Designing a minibinder for a bacterial PA14 domain-containing protein

Target sequence: MIEWFALDLKGFFSLPADVVPGDYQFAFASDDGAILDLDGKTVLNHDGHHHTTWKCASQPVSLKAGDKLPMRIRYFQGPRVEIALQLFWRSWSQKSKPCDGSSKAQFEIVPAEAFSH

Starting binder: QDDRFRNNFFSVEADTPEEIASLLGDLLKAIMEDLGFDLDIEIVLISSEEDGNFVRARVKITIDGETYNGTIDFQRLKSGRYASQLSIKFDN

All structures and binding effects described here are predicted by computation, and none has been measured.

Each variant is compared with the template, the best binder so far, initially the starting one. The first combines N53D and Q85E. Binder Asn53 only grazes the target, while Gln85 lies against target Gln86, Leu87 and Ile109 and hydrogen-bonds to the backbone of Leu87 and Val110. The variant comes out far behind in the prediction. Glu85 loses the Val110 bond, Asp53 has no steady partner, and binder Glu13 lets go of target Ala112. Glutamate's side chain cannot donate a hydrogen bond as glutamine's can, which may explain part of the loss.

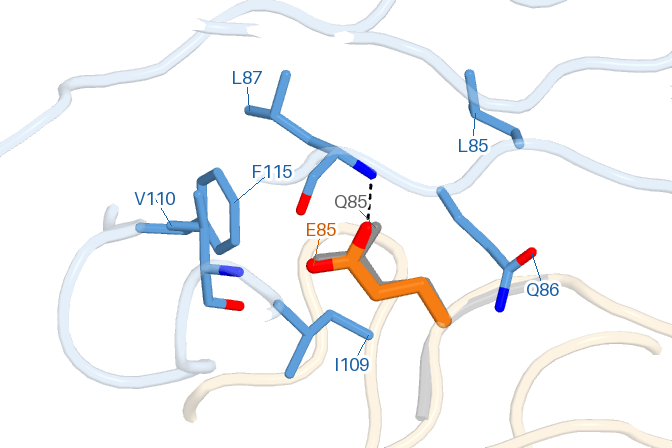
Q85E beside target Gln86, Leu87, Ile109 and Val110, with the old side chain gray, the new one orange and target residues blue. Only one of the repeated predictions is pictured each time, with dashes for its possible hydrogen bonds; some don't hold up in repeat predictions, and the text doesn't count them.

N7F and N8Q alter a binder loop, where Asn7 brushes target Leu9 and His117, and Asn8 hydrogen-bonds to His117. The prediction is about level, so the template stays. Phe7 finds no lasting contact, and Gln8 only skims target Ala112, Glu113 and Phe115. The bond to His117 seems dispensable.

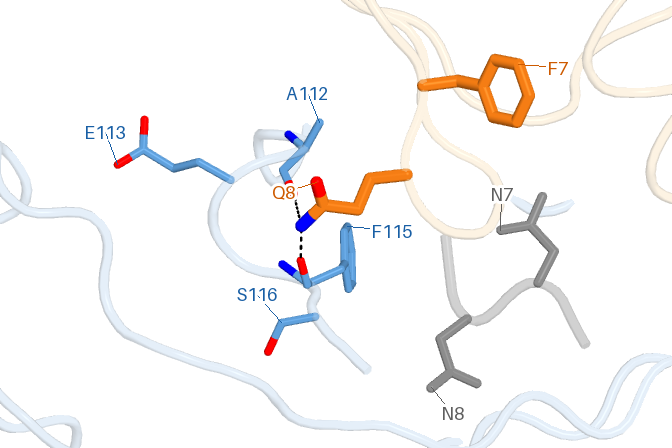
N8Q and N7F near target Ala112, Glu113 and Phe115, with the old binder laid onto the new pose.

Next come F10L and Q75R. The binder's loop residue Phe10 rests on target Leu9, Ile73, Leu85 and Phe115. Its strand residue Gln75 touches target Phe88, Glu108 and Ile109 and bonds to the backbone of Phe107 and Ile109. This pair falls behind in the prediction. Leu10 reaches only Leu85 and Phe115, and Arg75 loses the hydrogen bonds. Leucine probably fills this hydrophobic patch less well than a ring, though either change could be responsible.

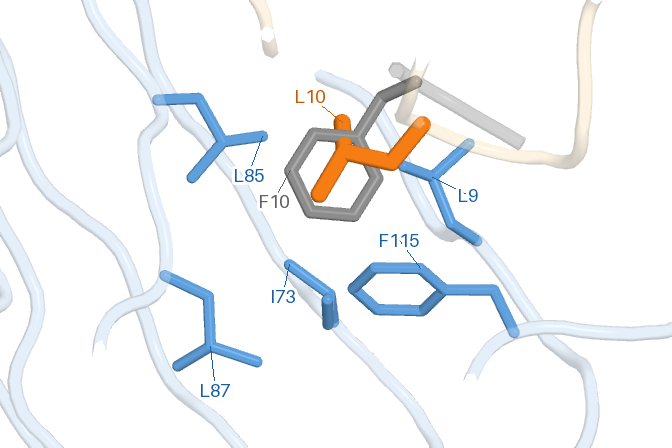
F10L among target Leu9, Ile73, Leu85 and Phe115.

L28Y replaces a leucine in the binder's helix that touches target Ile2. The predicted result is essentially a tie, and the change is not kept. Tyr28 touches target Ile83 instead, apparently trading one hydrophobic contact for another of similar value.

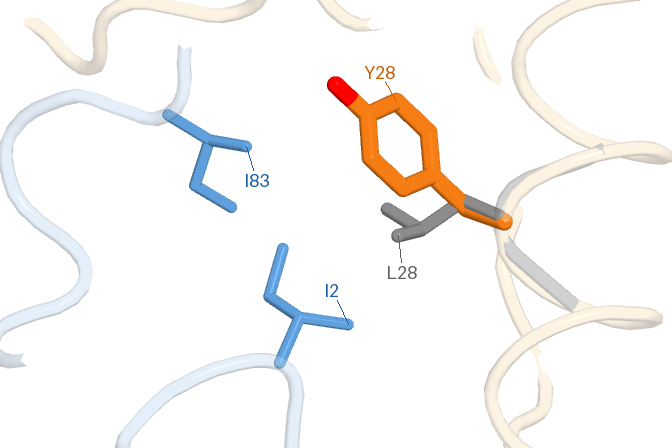
L28Y with target Ile2 and Ile83.

Q85H changes the binder's loop glutamine that lies along target Gln86, Leu87 and Ile109 and bonds to the backbone of Leu87 and Val110. It comes out ahead in the prediction and becomes the template. His85 preserves both bonds and also presses against Val110 and Phe115. Binder Phe10 now reaches target Leu87, and Ser11 reaches Phe115. The gain belongs to this single change, probably because histidine combines hydrogen bonding with a flat ring suited to nonpolar neighbors.

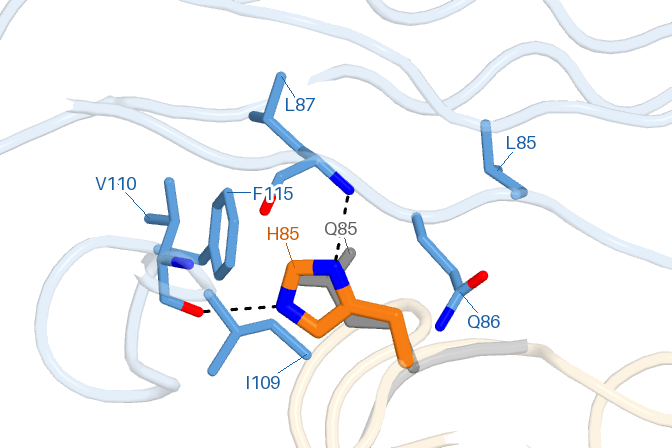
Q85H with target Leu87, Ile109, Val110 and Phe115.

S11D is paired with H85Q. Binder Ser11 touches target Ala112 and Phe115, and His85 covers Val110 and Phe115. The prediction puts the variant behind. Neither new residue touches Phe115, and Gln85 keeps its bonds but no longer packs against Val110. Undoing the previous gain could account for this, so the effect of aspartate is unclear.

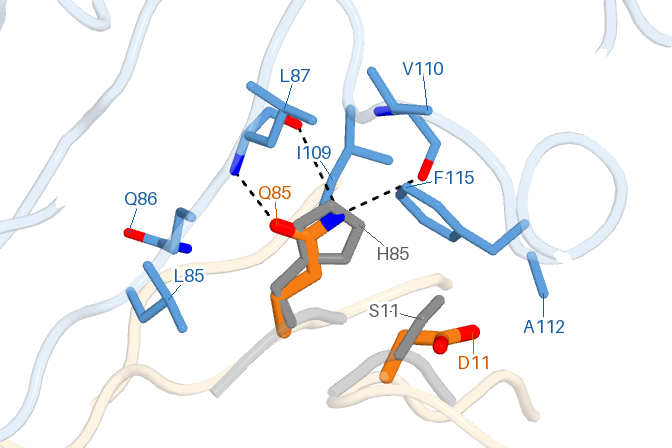
H85Q and S11D near target Val110, Ala112 and Phe115.

Q75N and I88L fall on binder strands. Gln75 contacts target Phe88, Glu108 and Ile109, with bonds to the backbone of Phe107 and Ile109, while Ile88 pairs backbone to backbone with target Ile83. Together they come out ahead in the prediction, and both join His85 in the template. The shorter Asn75 retains only contact with Ile109, Leu88 keeps the pairing, and binder Leu86 settles against target Leu85. Binder Leu28 and Ile63 lose target Ile2. These contacts do not explain the gain, and neither change can be credited alone.

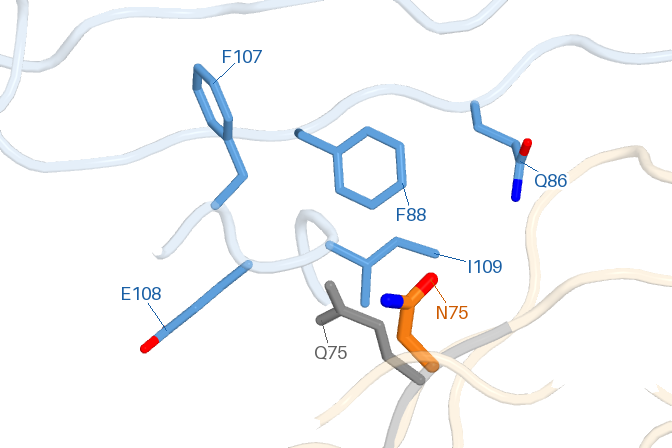
Q75N near target Phe88, Phe107, Glu108 and Ile109.

H85Q and L88I restore two starting residues, replacing the histidine against target Val110 and Phe115 and the leucine paired with target Ile83. This variant lands behind in the prediction. Ile88 keeps the pairing and the binder regains its contacts with target Ile2, but Gln85 lacks the ring's extra packing. That loss is a likely cause, although position 88 may contribute.

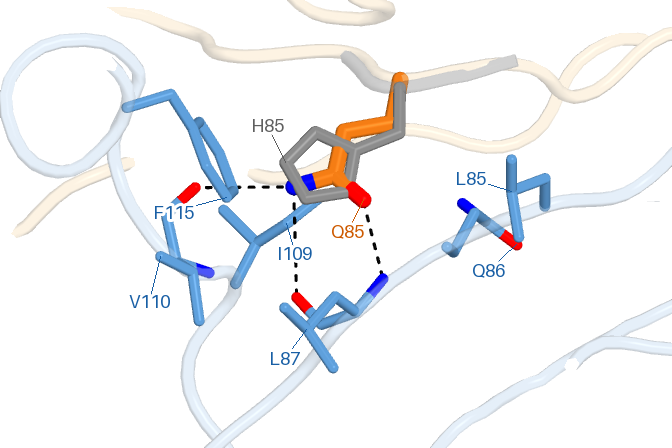
H85Q beside target Leu87, Val110 and Phe115.

Another variant carries N7H, I20L and H85Q. Binder Asn7 and the helix residue Ile20 have no steady target contacts, whereas His85 lies against the target's Val110 and Phe115. In the prediction it comes out behind. His7 and Leu20 remain out of contact, so the packing lost at position 85 is the simplest explanation.

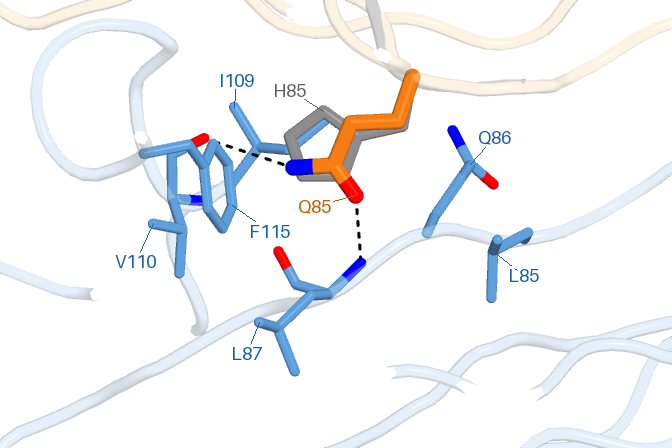
H85Q with target Gln86, Ile109, Val110 and Phe115.

N75V accompanies H85Q. Binder Asn75 touches target Ile109, as does His85, which also reaches Val110 and Phe115. The pair drops far behind in the prediction. Val75 still touches Ile109, but Gln85 gives up the ring's packing, binder Ser11 leaves target Phe115, and binder Phe54 leaves target Trp54. The drop exceeds those of the other H85Q variants, hinting that branched, nonpolar valine suits position 75 poorly.

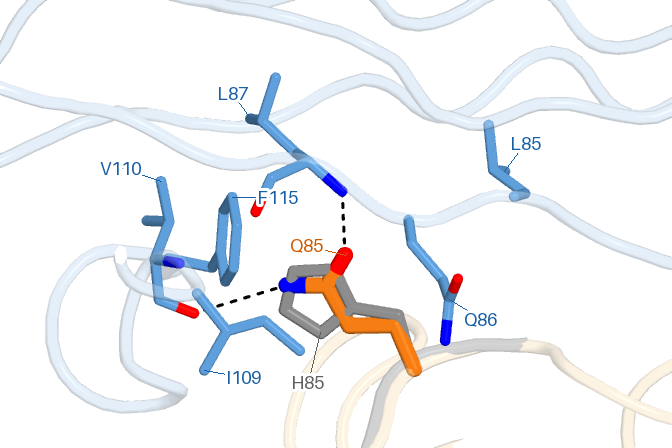
H85Q near target Ile109, Val110 and Phe115.

F5Y, E13F and L88I are tried together. Binder Phe5 has no steady contact in this template, Glu13 touches target Ala112 and bonds to its backbone, and Leu88 pairs with target Ile83. The template holds, with the variant behind in the prediction. Tyr5 gains no contact, Phe13 touches Ala112 without the bond, and Ile88 stays paired while binder Leu86 shifts from target Leu85 to Ile83. Either the missing bond or the altered strand packing could be costly.

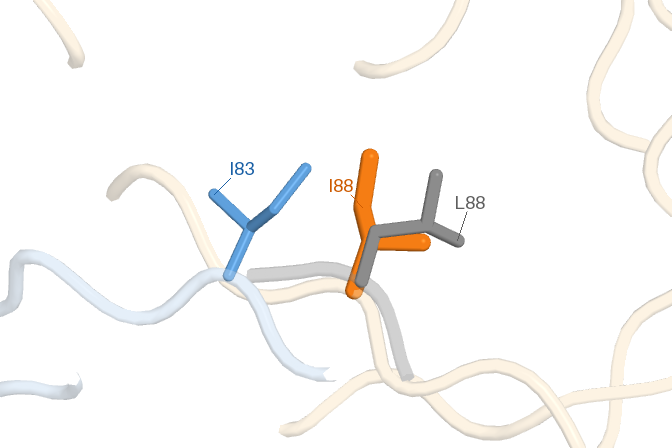
L88I beside target Ile83.

Y68F, S87D and L88N all lie on binder strands. Tyr68 makes glancing contact with target Met1, Ser87 does so with Ile83, and Leu88 pairs with Ile83. The prediction leaves this variant far behind. Phe68 has no steady partner, but Asp87 touches target Ala84 and bonds to Gln86, and Asn88 stays paired. Meanwhile binder Phe54 loses target Trp54 and Gly101, and Leu86 loses its packing against target Leu85. Aspartate and asparagine are poor strand formers and may unsettle the binder's sheet despite the added bond.

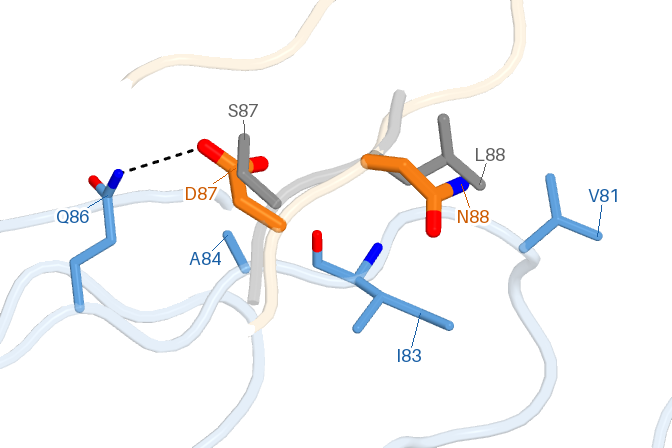
L88N and S87D near target Ile83, Ala84 and Gln86.

F5Y, R6H and L86F come next. Binder Phe5 and Arg6 have no steady partners, while the strand residue Leu86 touches target Leu85 and pairs with its backbone. The combination comes out behind in the prediction. Tyr5 stays out of contact and His6 grazes target His117. Phe86 keeps the pairing and extends to target Leu7, Tyr75 and Ile83. The contacts do not explain the loss, which shows that touching more of the target need not improve a prediction.

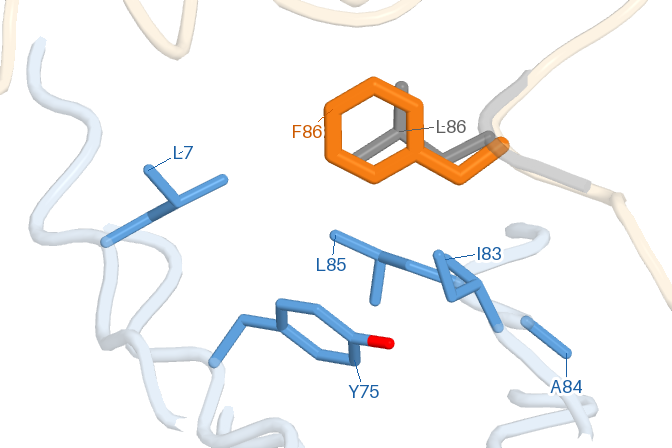
L86F among target Leu7, Tyr75, Ile83 and Leu85.

S87E and F90H alter the same binder strand. Ser87 only brushes target Ile83, while Phe90 touches target Met1 and pairs with the backbone of Val81. This variant is far behind in the prediction. Its position on the target is too uncertain for contacts to be assigned. Added charge or the more polar ring may disturb the pairing strand, but that is conjecture.

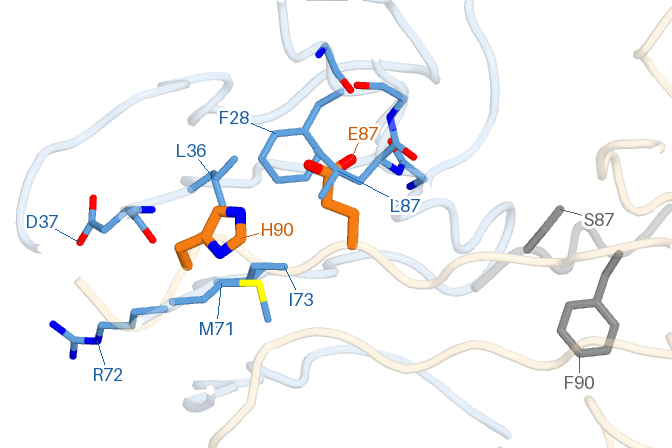
S87E and F90H, with the variant laid onto the earlier design's pose and target residues including Met71, Ile73 and Gln86 drawn.

F10S, A83I and S84E are combined. Binder Phe10 sits among target Leu9, Ile73, Leu85 and Phe115, while the strand residues Ala83 and Ser84 lightly touch target Ile109. The result trails far behind in the prediction. Ser10 merely grazes Leu9, Glu84 has no steady partner, and binder Ser11 loses target Ala112 and Phe115. Binder Phe9 moves onto Ile73 and Leu85, and the new isoleucine meets target Ile109, Pro111 and Ala112, evidently without compensating. As with F10L, removing the ring at position 10 is a plausible cause.

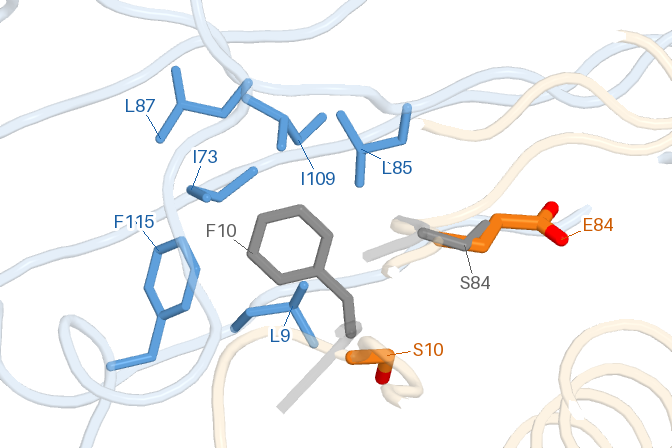
F10S and S84E with target Leu9, Ile73, Leu85, Ile109 and Phe115.

L35V, F54E and L88V affect separate parts of the binder. Leu35 in the helix touches target Phe5 and Leu7, the strand residue Phe54 touches target Trp54, Phe88 and Gly101, and Leu88 pairs with target Ile83. The prediction places the variant far behind. Val88 stays paired, but Val35 hardly reaches its neighbors and Glu54 only skims Gly101. Shortening one hydrophobic side chain and putting a charge beside aromatic rings probably weakens both patches, though their shares cannot be separated.

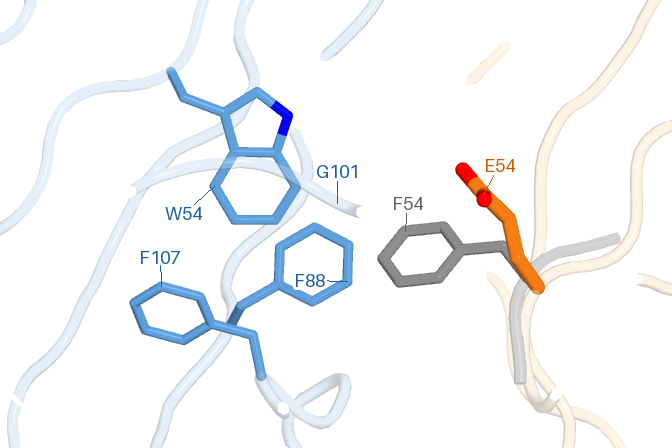
F54E near target Trp54, Phe88 and Gly101.

E19A, F37R and D73H are made together. Binder Glu19, in the helix, and Phe37, in a loop, have no steady target contacts, while Asp73, on a strand, bonds through its backbone to target Gln86. The variant moves ahead in the prediction, and all three changes are kept. Ala19 remains out of contact and His73 preserves the bond. Arg37 now hydrogen-bonds to the backbone of target Met1, Glu3 and Trp4, and nearby hydrophobic binder residues gain contacts with target Met1, Ile2 and Phe5. Arginine's long reach and multiple donors may secure the target's N-terminus, although its effect is not isolated.

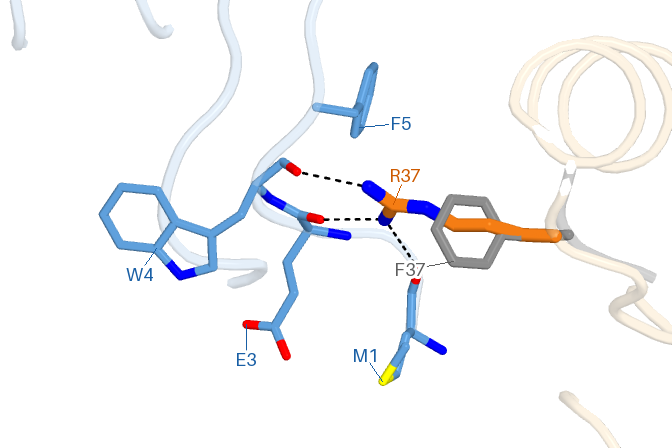
F37R with target Met1, Glu3, Trp4 and Phe5.

This is the best design overall. It carries E19A, F37R, D73H, Q75N, Q85H and I88L, and comes out far ahead of the starting binder in the prediction, with a confidently modelled interface.

Final binder: QDDRFRNNFFSVEADTPEAIASLLGDLLKAIMEDLGRDLDIEIVLISSEEDGNFVRARVKITIDGETYNGTIHFNRLKSGRYASHLSLKFDN

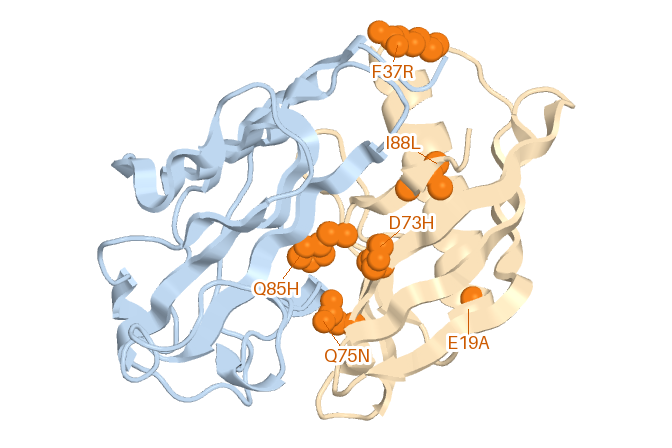
The final complex, with the target pale blue, the binder pale orange and side chains that differ from the start as orange spheres.

The predictions favor a binder whose strand pairs with the target through positions 86, 88 and 90, opposite target Leu85, Ile83 and Val81. The best design has leucine, leucine and phenylalanine there. Beside this strand, histidine at 85 has the clearest support, bonding to the backbone of target Leu87 and Val110 while packing against Phe115.

Hydrophobic patches appear to need large nonpolar side chains: binder Phe10 against target Leu9, Ile73, Leu85 and Phe115, binder Phe54 against target Trp54 and Phe88, and binder Leu35 against target Phe5 and Leu7. Polar partners seem useful at exposed backbone, with binder Arg37 at the target's N-terminus and binder Glu13 at target Ala112. Asparagine at 75 is also favored. All of these preferences rest on combined changes and are less certain.

The predictions argue against returning to glutamine at 85. More tentatively, they disfavor shrinking the hydrophobic side chains at 10, 35 and 54, placing acidic residues at 54, 85 or 87, and using valine at 75 or phenylalanine at 86.